Variants of a nanobody against coiled-coil domain-containing protein 25

Our target is coiled-coil domain-containing protein 25, with this sequence: MVFYFTSNVVPSVYTIYMGKDKYENEDLIKYGWPEDIWFHVDKLSSAHVYLRLHKGQTVDDVPKEVLIDCAHLVKANSIQGCKMNNVNVVYTPWTNLKKTADMDVGQIGFHRQKDVFPFQR

Our starting binder is a nanobody, numbered sequentially along its chain: EVQLVESGGGVVQPGRSLRLSCAASGFTFKNTIMHWVRQAPGKGLEWIGVILGETITAYNPSLKSLVTISRDDSTNTLYLQMNSLRAEDTAIYYCAKRQPGAMGGIGPDSLDYWGKGTLVTVSS

The predicted pose of the binder on its target:
């Protein structure tokens, strides 16, 4: 059901996972891990892509090549974003995602906006 | 026009390895999402795995120890390496292209172009 990918762009191979639809995305928001980094196409509908960090890493430690792989995956899974030459992708720790009871399916907020990072691809 | 042509099938003894190829043309192959799928006689389609670019892969958990997907963007070729082949691996093997802009996830409905397949028969 949840798709689990590996990226071998660096020798220390990373696990990446993604929900197949908006309802599975809701489950992933609820049951993520503290060391997961969430990726999404900014301002457009897209899959929710998660990068599992290695033990002891923070978001600042992610190799650029791995960020590029995650951005390509989330862009490829955005109906509008995959058609654009360049698209803004945002990423943030899973712990920064804010989902409250009054939000609809597909809505998401952030505890700290300053911890949401841009990446263009 | 999009064309996908599988090759490398044939009769092979159990326990042997086989590498299938899929030649792609008619679209920009680099950084695309490509799949391998198989269909055994009298059975439904079984997804084998997916590759995005040269570095991101996912596999059917029941096959992940037996198969490896790779690609060469310079020759527009997708590969499926199969090891320790068994009689139950007898099937028609297809490569397939994911439709750009398909709705999220990686489901069967997102595969818009298929090759005609290559038959692998594992028989003594």
């Amino acid at each position: 059901m949840v798709f689990y990918f590996t990226s071998n762009v660096v020798p220390s191979v990373y696990t990446i996972y993604m929900g197949k639809d908006k309802y599975e995305n809701e489950d992933l928001i609820k049951y993520g891990w503290p060391e997961d980094i969430w990726f999404h196409v900014d301002k457009l509908s897209s899959a929710h892509v998660y990068l599992r960090l290695h033990k002891g890493q923070t978001v600042d430690d992610v190799p650029k090549e791995v960020l590029i792989d995650c951005a390509h995956l989330v862009k490829a899974n955005s109906i509008q974003g995959c058609k654009m030459n360049n698209v803004n992708v945002v990423y943030t720790p899973w712990t920064n995602l804010k989902k409250t009871a009054d939000m609809d399916v597909g809505q998401i907020g952030f505890h700290r906006q300053k911890d949401v990072f841009p990446f263009q691809r | 026009e999009v064309q996908l042509v599988e090759s490398g099938g044939g009769v092979v003894q159990p326990g042997r390895s086989l590498r299938l190829s899929c030649a792609a043309s008619g679209f920009t192959f680099k950084n695309t999402i490509m799949h391998w799928v198989r269909q055994a006689p009298g059975k439904g389609l079984e997804w084998i795995g997916v590759i995005l670019g040269e570095t991101i892969t996912a596999y059917n958990p029941s096959l992940k120890s037996l198969v490896t997907i790779s690609r060469d963007d310079s020759t527009n070729t997708l590969y499926l390496q199969m090891n320790s082949l068994r009689a139950e691996d007898t099937a028609i093997y297809y490569c397939a292209k994911r439709q750009p802009g398909a709705m999220g996830g990686i489901g069967p409905d997102s595969l818009d172009y298929w090759g005609k397949g290559t038959l692998v028969t594992v028989s003594s």

All structures and binding effects here are computed predictions, and none has been measured in an experiment.

We begin with Ile106→Gly in the binder's CDR3, where isoleucine rests against the target's Phe3 and Phe5. In this mutant, predicted binding is preserved, and the starting sequence remains our working design. Glycine makes no lasting contact, and the binder's Met103 shifts from target Ile79 to Ala47. The isoleucine's packing seems to be dispensable.

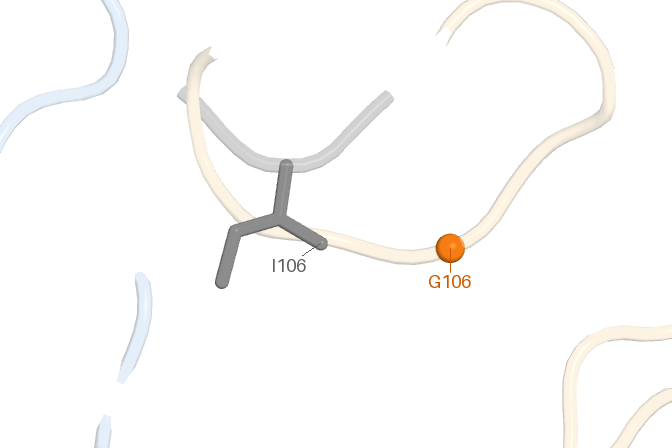
Ile106→Gly, with the old side chain gray and the new residue orange; target residues, blue in these close-ups, are too distant to appear here. Each close-up shows one of several predicted models, with close polar atoms joined by dashes; some don't hold up in repeat predictions, and the text doesn't count them.

Ile106→Ser puts a small polar group in place of that same contact with the two phenylalanines. It is likely a wash, so we keep isoleucine. Serine only grazes target Phe3, while the binder's Trp47 picks up that ring and its Met103 leaves target Ile79. Again, a large hydrophobic side chain appears unnecessary here.

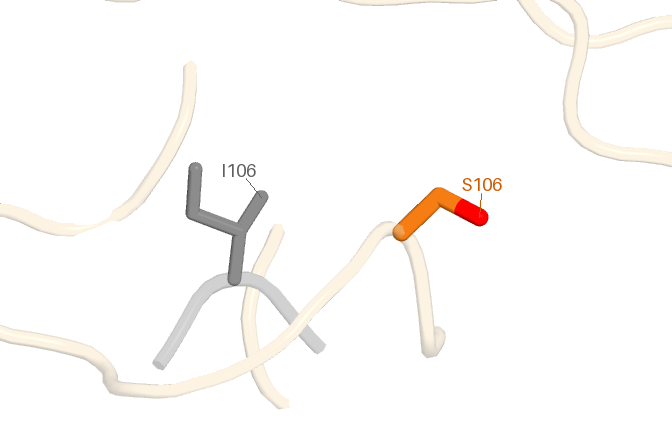
Ile106→Ser, with the old binder laid onto the new pose and no target residue near enough to draw.

Now we move to CDR2 for Ala58→Val. The alanine sits against Phe5, on a strand of the target. Looking at this mutation, the predicted verdict is strongly unfavorable, and alanine stays. The variant has no reliable placement on the target. Probably the space beside Phe5 fits a methyl group, and a branched side chain pushes the two chains apart.

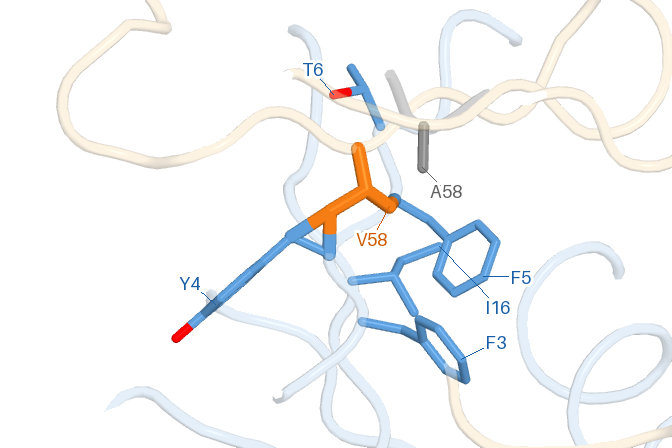
Ala58→Val beside target Phe3, Tyr4, Phe5, Thr6 and Ile16.

Ile33→Tyr/Ile56→Thr changes two loops together. In CDR1, Ile33 touches Ala76 on a target helix; in CDR2, Ile56 lies against target Phe5 and Asp69. Versus the working design, this variant is probably a far weaker binder, and we drop it. No convincing complex emerges. Tyrosine may be too bulky, or threonine too small and polar, but the pair doesn't let us assign blame.

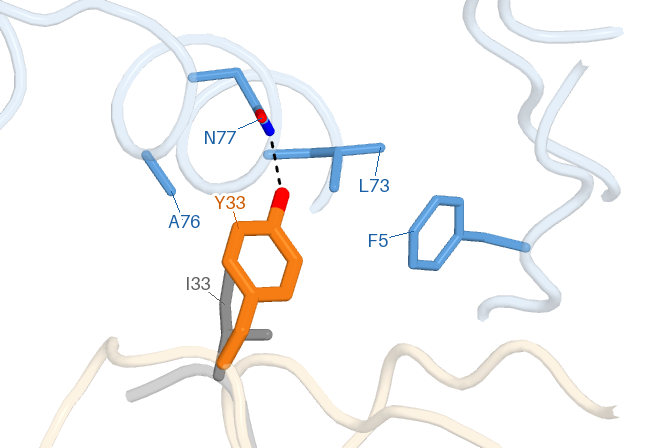
Ile33→Tyr with target Phe5, Leu73, Ala76 and Asn77.

Ile56→Arg, by itself, brings a positive charge to the position touching target Phe5 and Asp69. This binder is predicted to hold the target much more loosely, so we set it aside. You might imagine a salt bridge to Asp69, but there is no dependable structure to support one. Losing compact hydrophobic packing between the target's strand and helix plausibly costs more than the charge can repay.

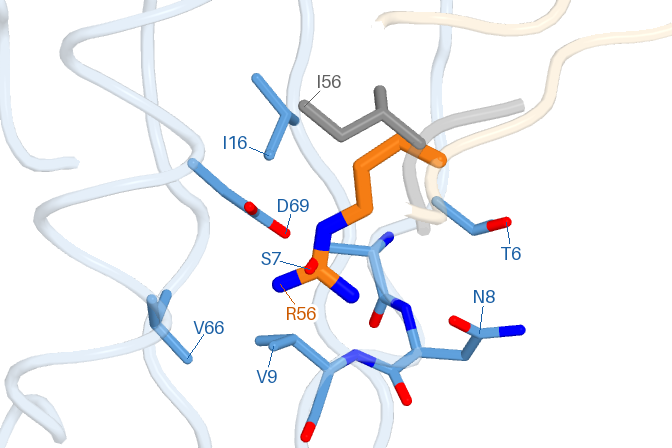
Ile56→Arg laid onto the earlier pose, near target Thr6, Ser7, Asn8, Val9 and Asp69.

Back in CDR3, Met103→Ile replaces a flexible side chain that leans on Ile79 in a target loop. The mutation is expected to make the nanobody bind about the same, and methionine stays. Isoleucine brushes target Lys20, Asp21, Ser45, Ser46, Ala47 and Asn77 without settling firmly on any, which suggests a loosely constrained position.

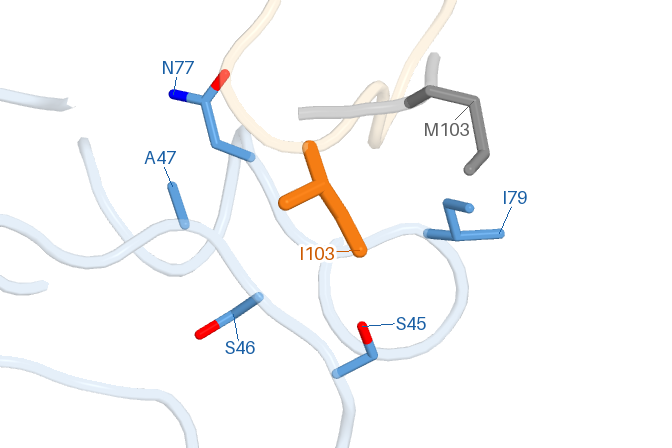
Met103→Ile among target Ser45, Ser46, Ala47, Asn77 and Ile79.

Ile56→Gln offers target Phe5 and Asp69 a neutral amide in place of the isoleucine. In this mutant, computed binding is greatly diminished, and the working design stands. The pose is too uncertain for us to read contacts. Since glutamine is uncharged, arginine's charge is unlikely to be the whole story; both replacements give up a branched, nonpolar surface.

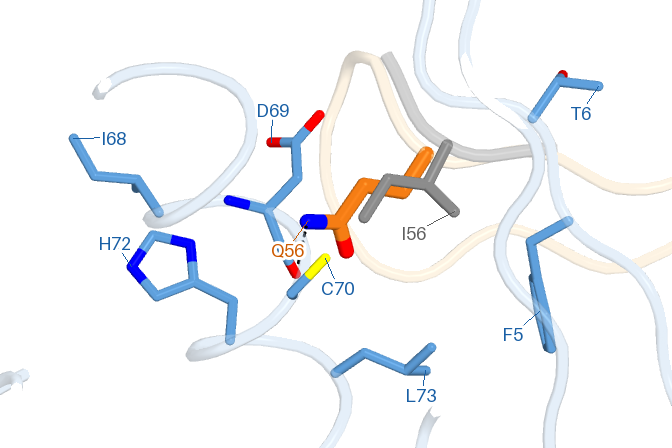
Ile56→Gln with target Phe5, Thr6, Asp69, His72 and Leu73.

Glu54→Ser/Ile56→Asn puts a shorter amide at that same Phe5 and Asp69 contact, and also changes a CDR2 glutamate that just reaches target Asn8. It is likely a major setback, and we keep neither mutation. Once more the binder finds no trustworthy position. We can't separate out the serine's effect, but the result fits a need for hydrophobic packing at position 56.

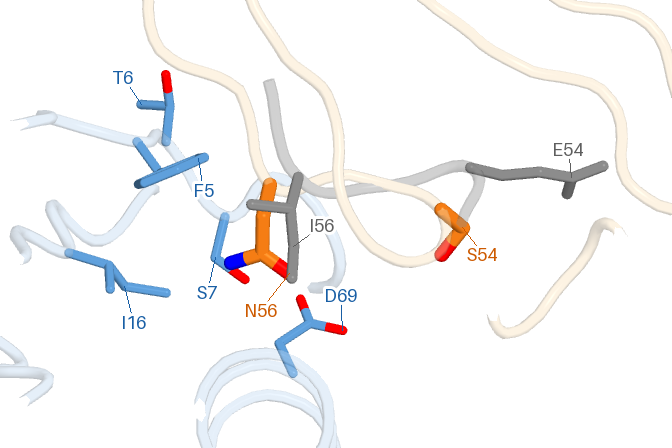
Glu54→Ser/Ile56→Asn with target Phe5, Thr6, Ser7, Ile16 and Asp69.

Next door is Thr55→Trp. This threonine forms a backbone-to-backbone hydrogen bond with target Asn8, sits against Val9 and hydrogen-bonds to Asp69. Here the predicted verdict on binding is heavily unfavorable, so threonine stays. We get no well-defined bound structure. Tryptophan removes the hydroxyl, a natural partner for aspartate, and its large ring may also disrupt the backbone pairing.

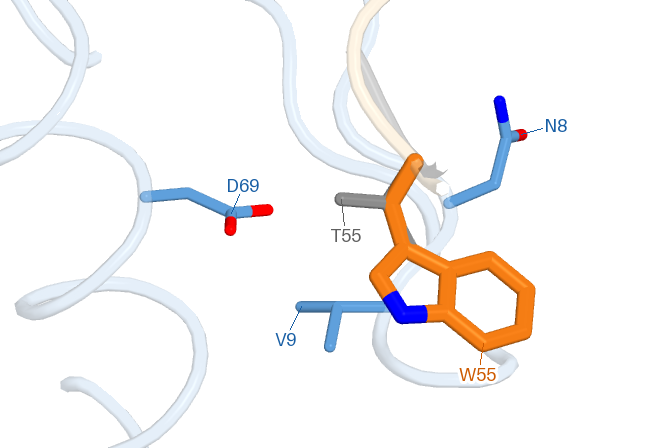
Thr55→Trp beside target Asn8, Val9 and Asp69.

Arg98→Gln changes a CDR3 residue that hydrogen-bonds to Asn77 on the target helix. Versus the working design, this variant is probably the stronger binder, and we carry it forward. Glutamine touches Asn77 only lightly in this model. Elsewhere, the binder's Trp47 gains packing against target Phe3, and its Met103 trades target Ile79 for Ala47. Similar shifts accompanied neutral mutations, so the contacts don't really explain the gain. Perhaps a smaller, uncharged side chain is easier to accommodate here.

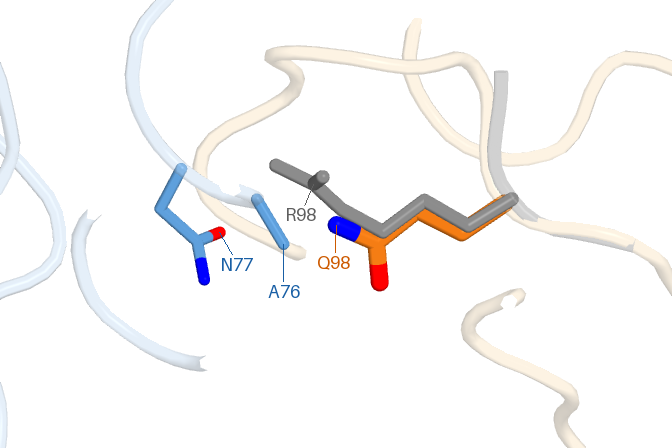
Arg98→Gln next to target Ala76 and Asn77.

On that background comes Asn31→Asp/Ile106→Gly, in CDR1 and CDR3. In the current working design, neither old residue keeps up a contact with the target. The pair is predicted to make the nanobody bind better, and both mutations join the working design. Asp31 now skims target His72 and Ala76, Gly106 stays out of contact, and the binder's Thr55 adds packing against target Asn8. A carboxylate near histidine is an attractive explanation, especially as Gly106 alone was neutral earlier, but no design isolates Asp31, so the credit belongs to the pair.

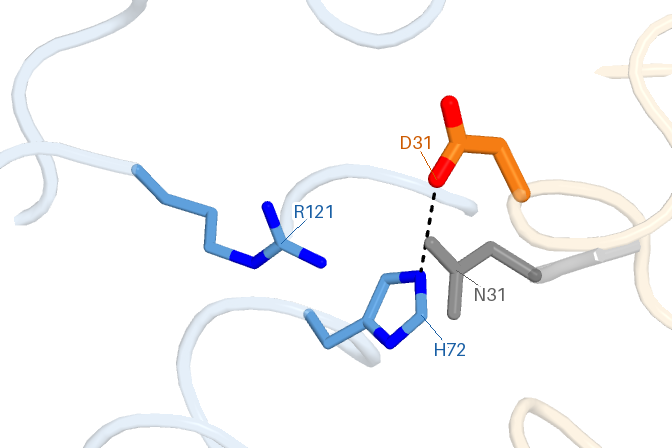
Asn31→Asp with target His72 and Arg121.

Now consider Met103→Asn. At this stage the methionine makes only glancing contacts, with target Lys20, Asp21, Lys22, Ser46, Ala47 and Asn77. The mutant's modelled binding is essentially preserved, and we stay with methionine. Asparagine lies against target Lys22 and hydrogen-bonds to Ser45. That bond may simply replace one to water, consistent with a position that accepts polar and nonpolar residues alike.

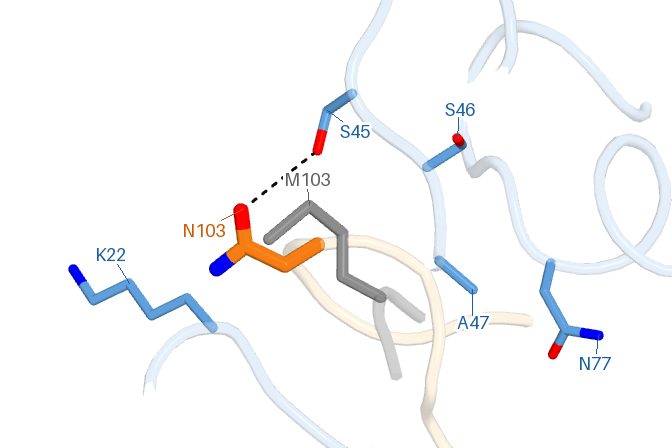
Met103→Asn among target Lys22, Ser45, Ser46, Ala47 and Asn77.

Ile33→Met returns us to the CDR1 residue that touches target Ala76. It is likely an improvement, and it becomes part of the working design. Methionine keeps Ala76 and also reaches target Phe5 and Leu73, spanning the helix and the strand. Its flexible, unbranched chain probably fills hydrophobic space that isoleucine can't reach. A rigid tyrosine might fit that space poorly, although we saw it only alongside another mutation.

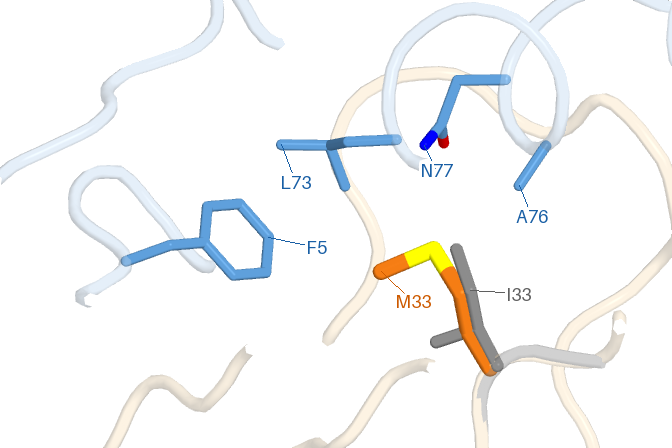
Ile33→Met with target Phe5, Leu73, Ala76 and Asn77.

Leu52→Val shortens a CDR2 side chain that now lies across target His72, Leu73 and Ala76. Looking at this change, the computed verdict is sharply unfavorable, and we retain leucine. Valine holds on to Leu73 alone. The binder also loses Asp31's hydrogen bond to target His72, Thr55's packing against target Asn8, and Met103's against target Ala47. Leucine's reach seems to help seat the wider interface, so being hydrophobic is apparently not enough.

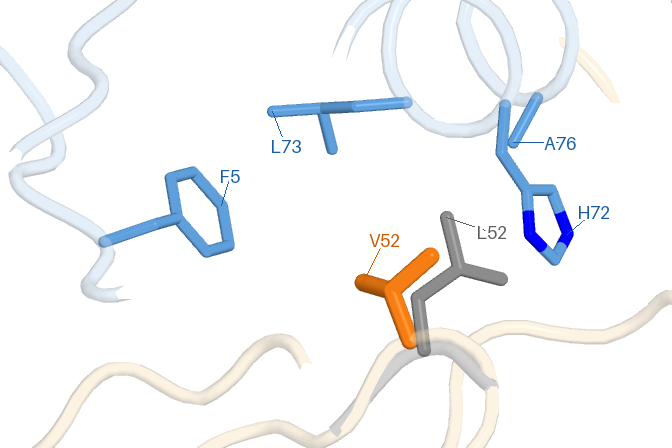
Leu52→Val facing target Phe5, His72, Leu73 and Ala76.

Gly106→Ser adds a small side chain where the binder's glycine has no regular partner on the target. Versus the working design, this is probably an equally good binder, so glycine stays. Serine does settle against target Phe3, but as with isoleucine earlier, contact from this position seems to count for little.

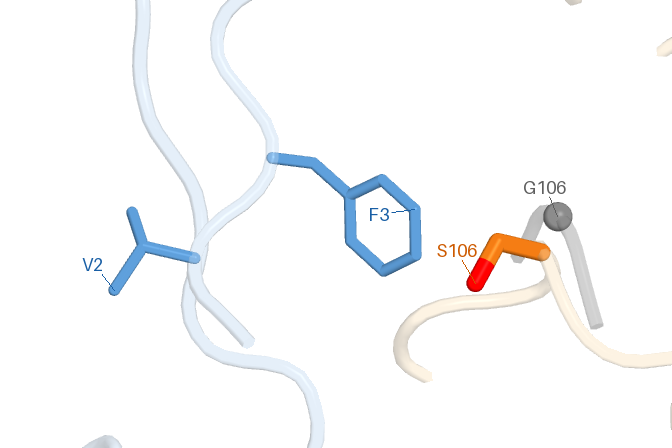
Gly106→Ser near target Val2 and Phe3.

Gly101→Ser alters a CDR3 glycine whose backbone hydrogen-bonds to the backbone of target Ala76. This variant is predicted to bind much like the working design, which we keep. That bond disappears, and serine lightly touches target Asn77, Ser78 and Ile79. The binder's Pro100 now meets target Ile79, and its Ala102 makes a backbone hydrogen bond with target Ser46. Its Met103 moves from target Ala47 to Lys22, while its Met33 loses target Ala76. The loop appears to exchange one set of contacts for another of similar worth.

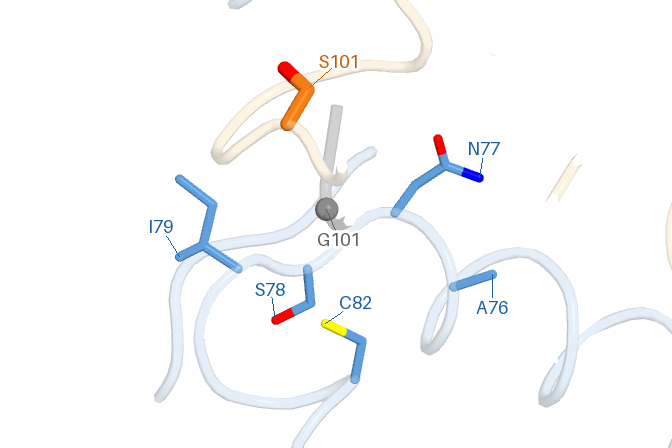
Gly101→Ser with target Ala76, Asn77, Ser78, Ile79 and Cys82.

The best design overall therefore carries Asn31→Asp/Ile33→Met/Arg98→Gln/Ile106→Gly. It is predicted to bind far better than the start, with a confidently modelled interface. Here is its sequence: EVQLVESGGGVVQPGRSLRLSCAASGFTFKDTMMHWVRQAPGKGLEWIGVILGETITAYNPSLKSLVTISRDDSTNTLYLQMNSLRAEDTAIYYCAKQQPGAMGGGGPDSLDYWGKGTLVTVSS

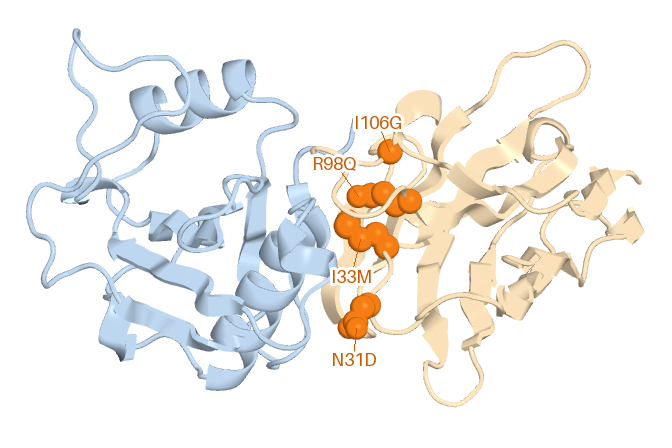
The whole final complex, with the target pale blue, the binder pale orange and the side chains that differ from the start as orange spheres.

So what does this target want? The predictions favor closely fitted hydrophobic side chains over its Phe5 and the helix face bearing Leu73 and Ala76. On the binder, that means a flexible methionine at 33, leucine's reach at 52, isoleucine at 56 and a small alanine at 58, with the unvaried Val50 also touching Phe5. Around this patch they favor modestly sized polar partners. In the final model, the binder's Thr55 and Thr57 pair with the target backbone at Asn8 and Thr6, and its Thr55, Asp31 and Gln98 hydrogen-bond to target Asp69, His72 and Asn77, respectively.

The predictions argue against polar or charged residues at binder position 56, added bulk at 55 or 58, and a shorter side chain at 52, and they prefer glutamine to arginine at 98. Positions 101, 103 and 106 in CDR3 tolerate the substitutions we tried, but new contacts there bring no clear predicted gain. The priority is to preserve the fit of CDR2 and fill the hydrophobic space beside it from CDR1.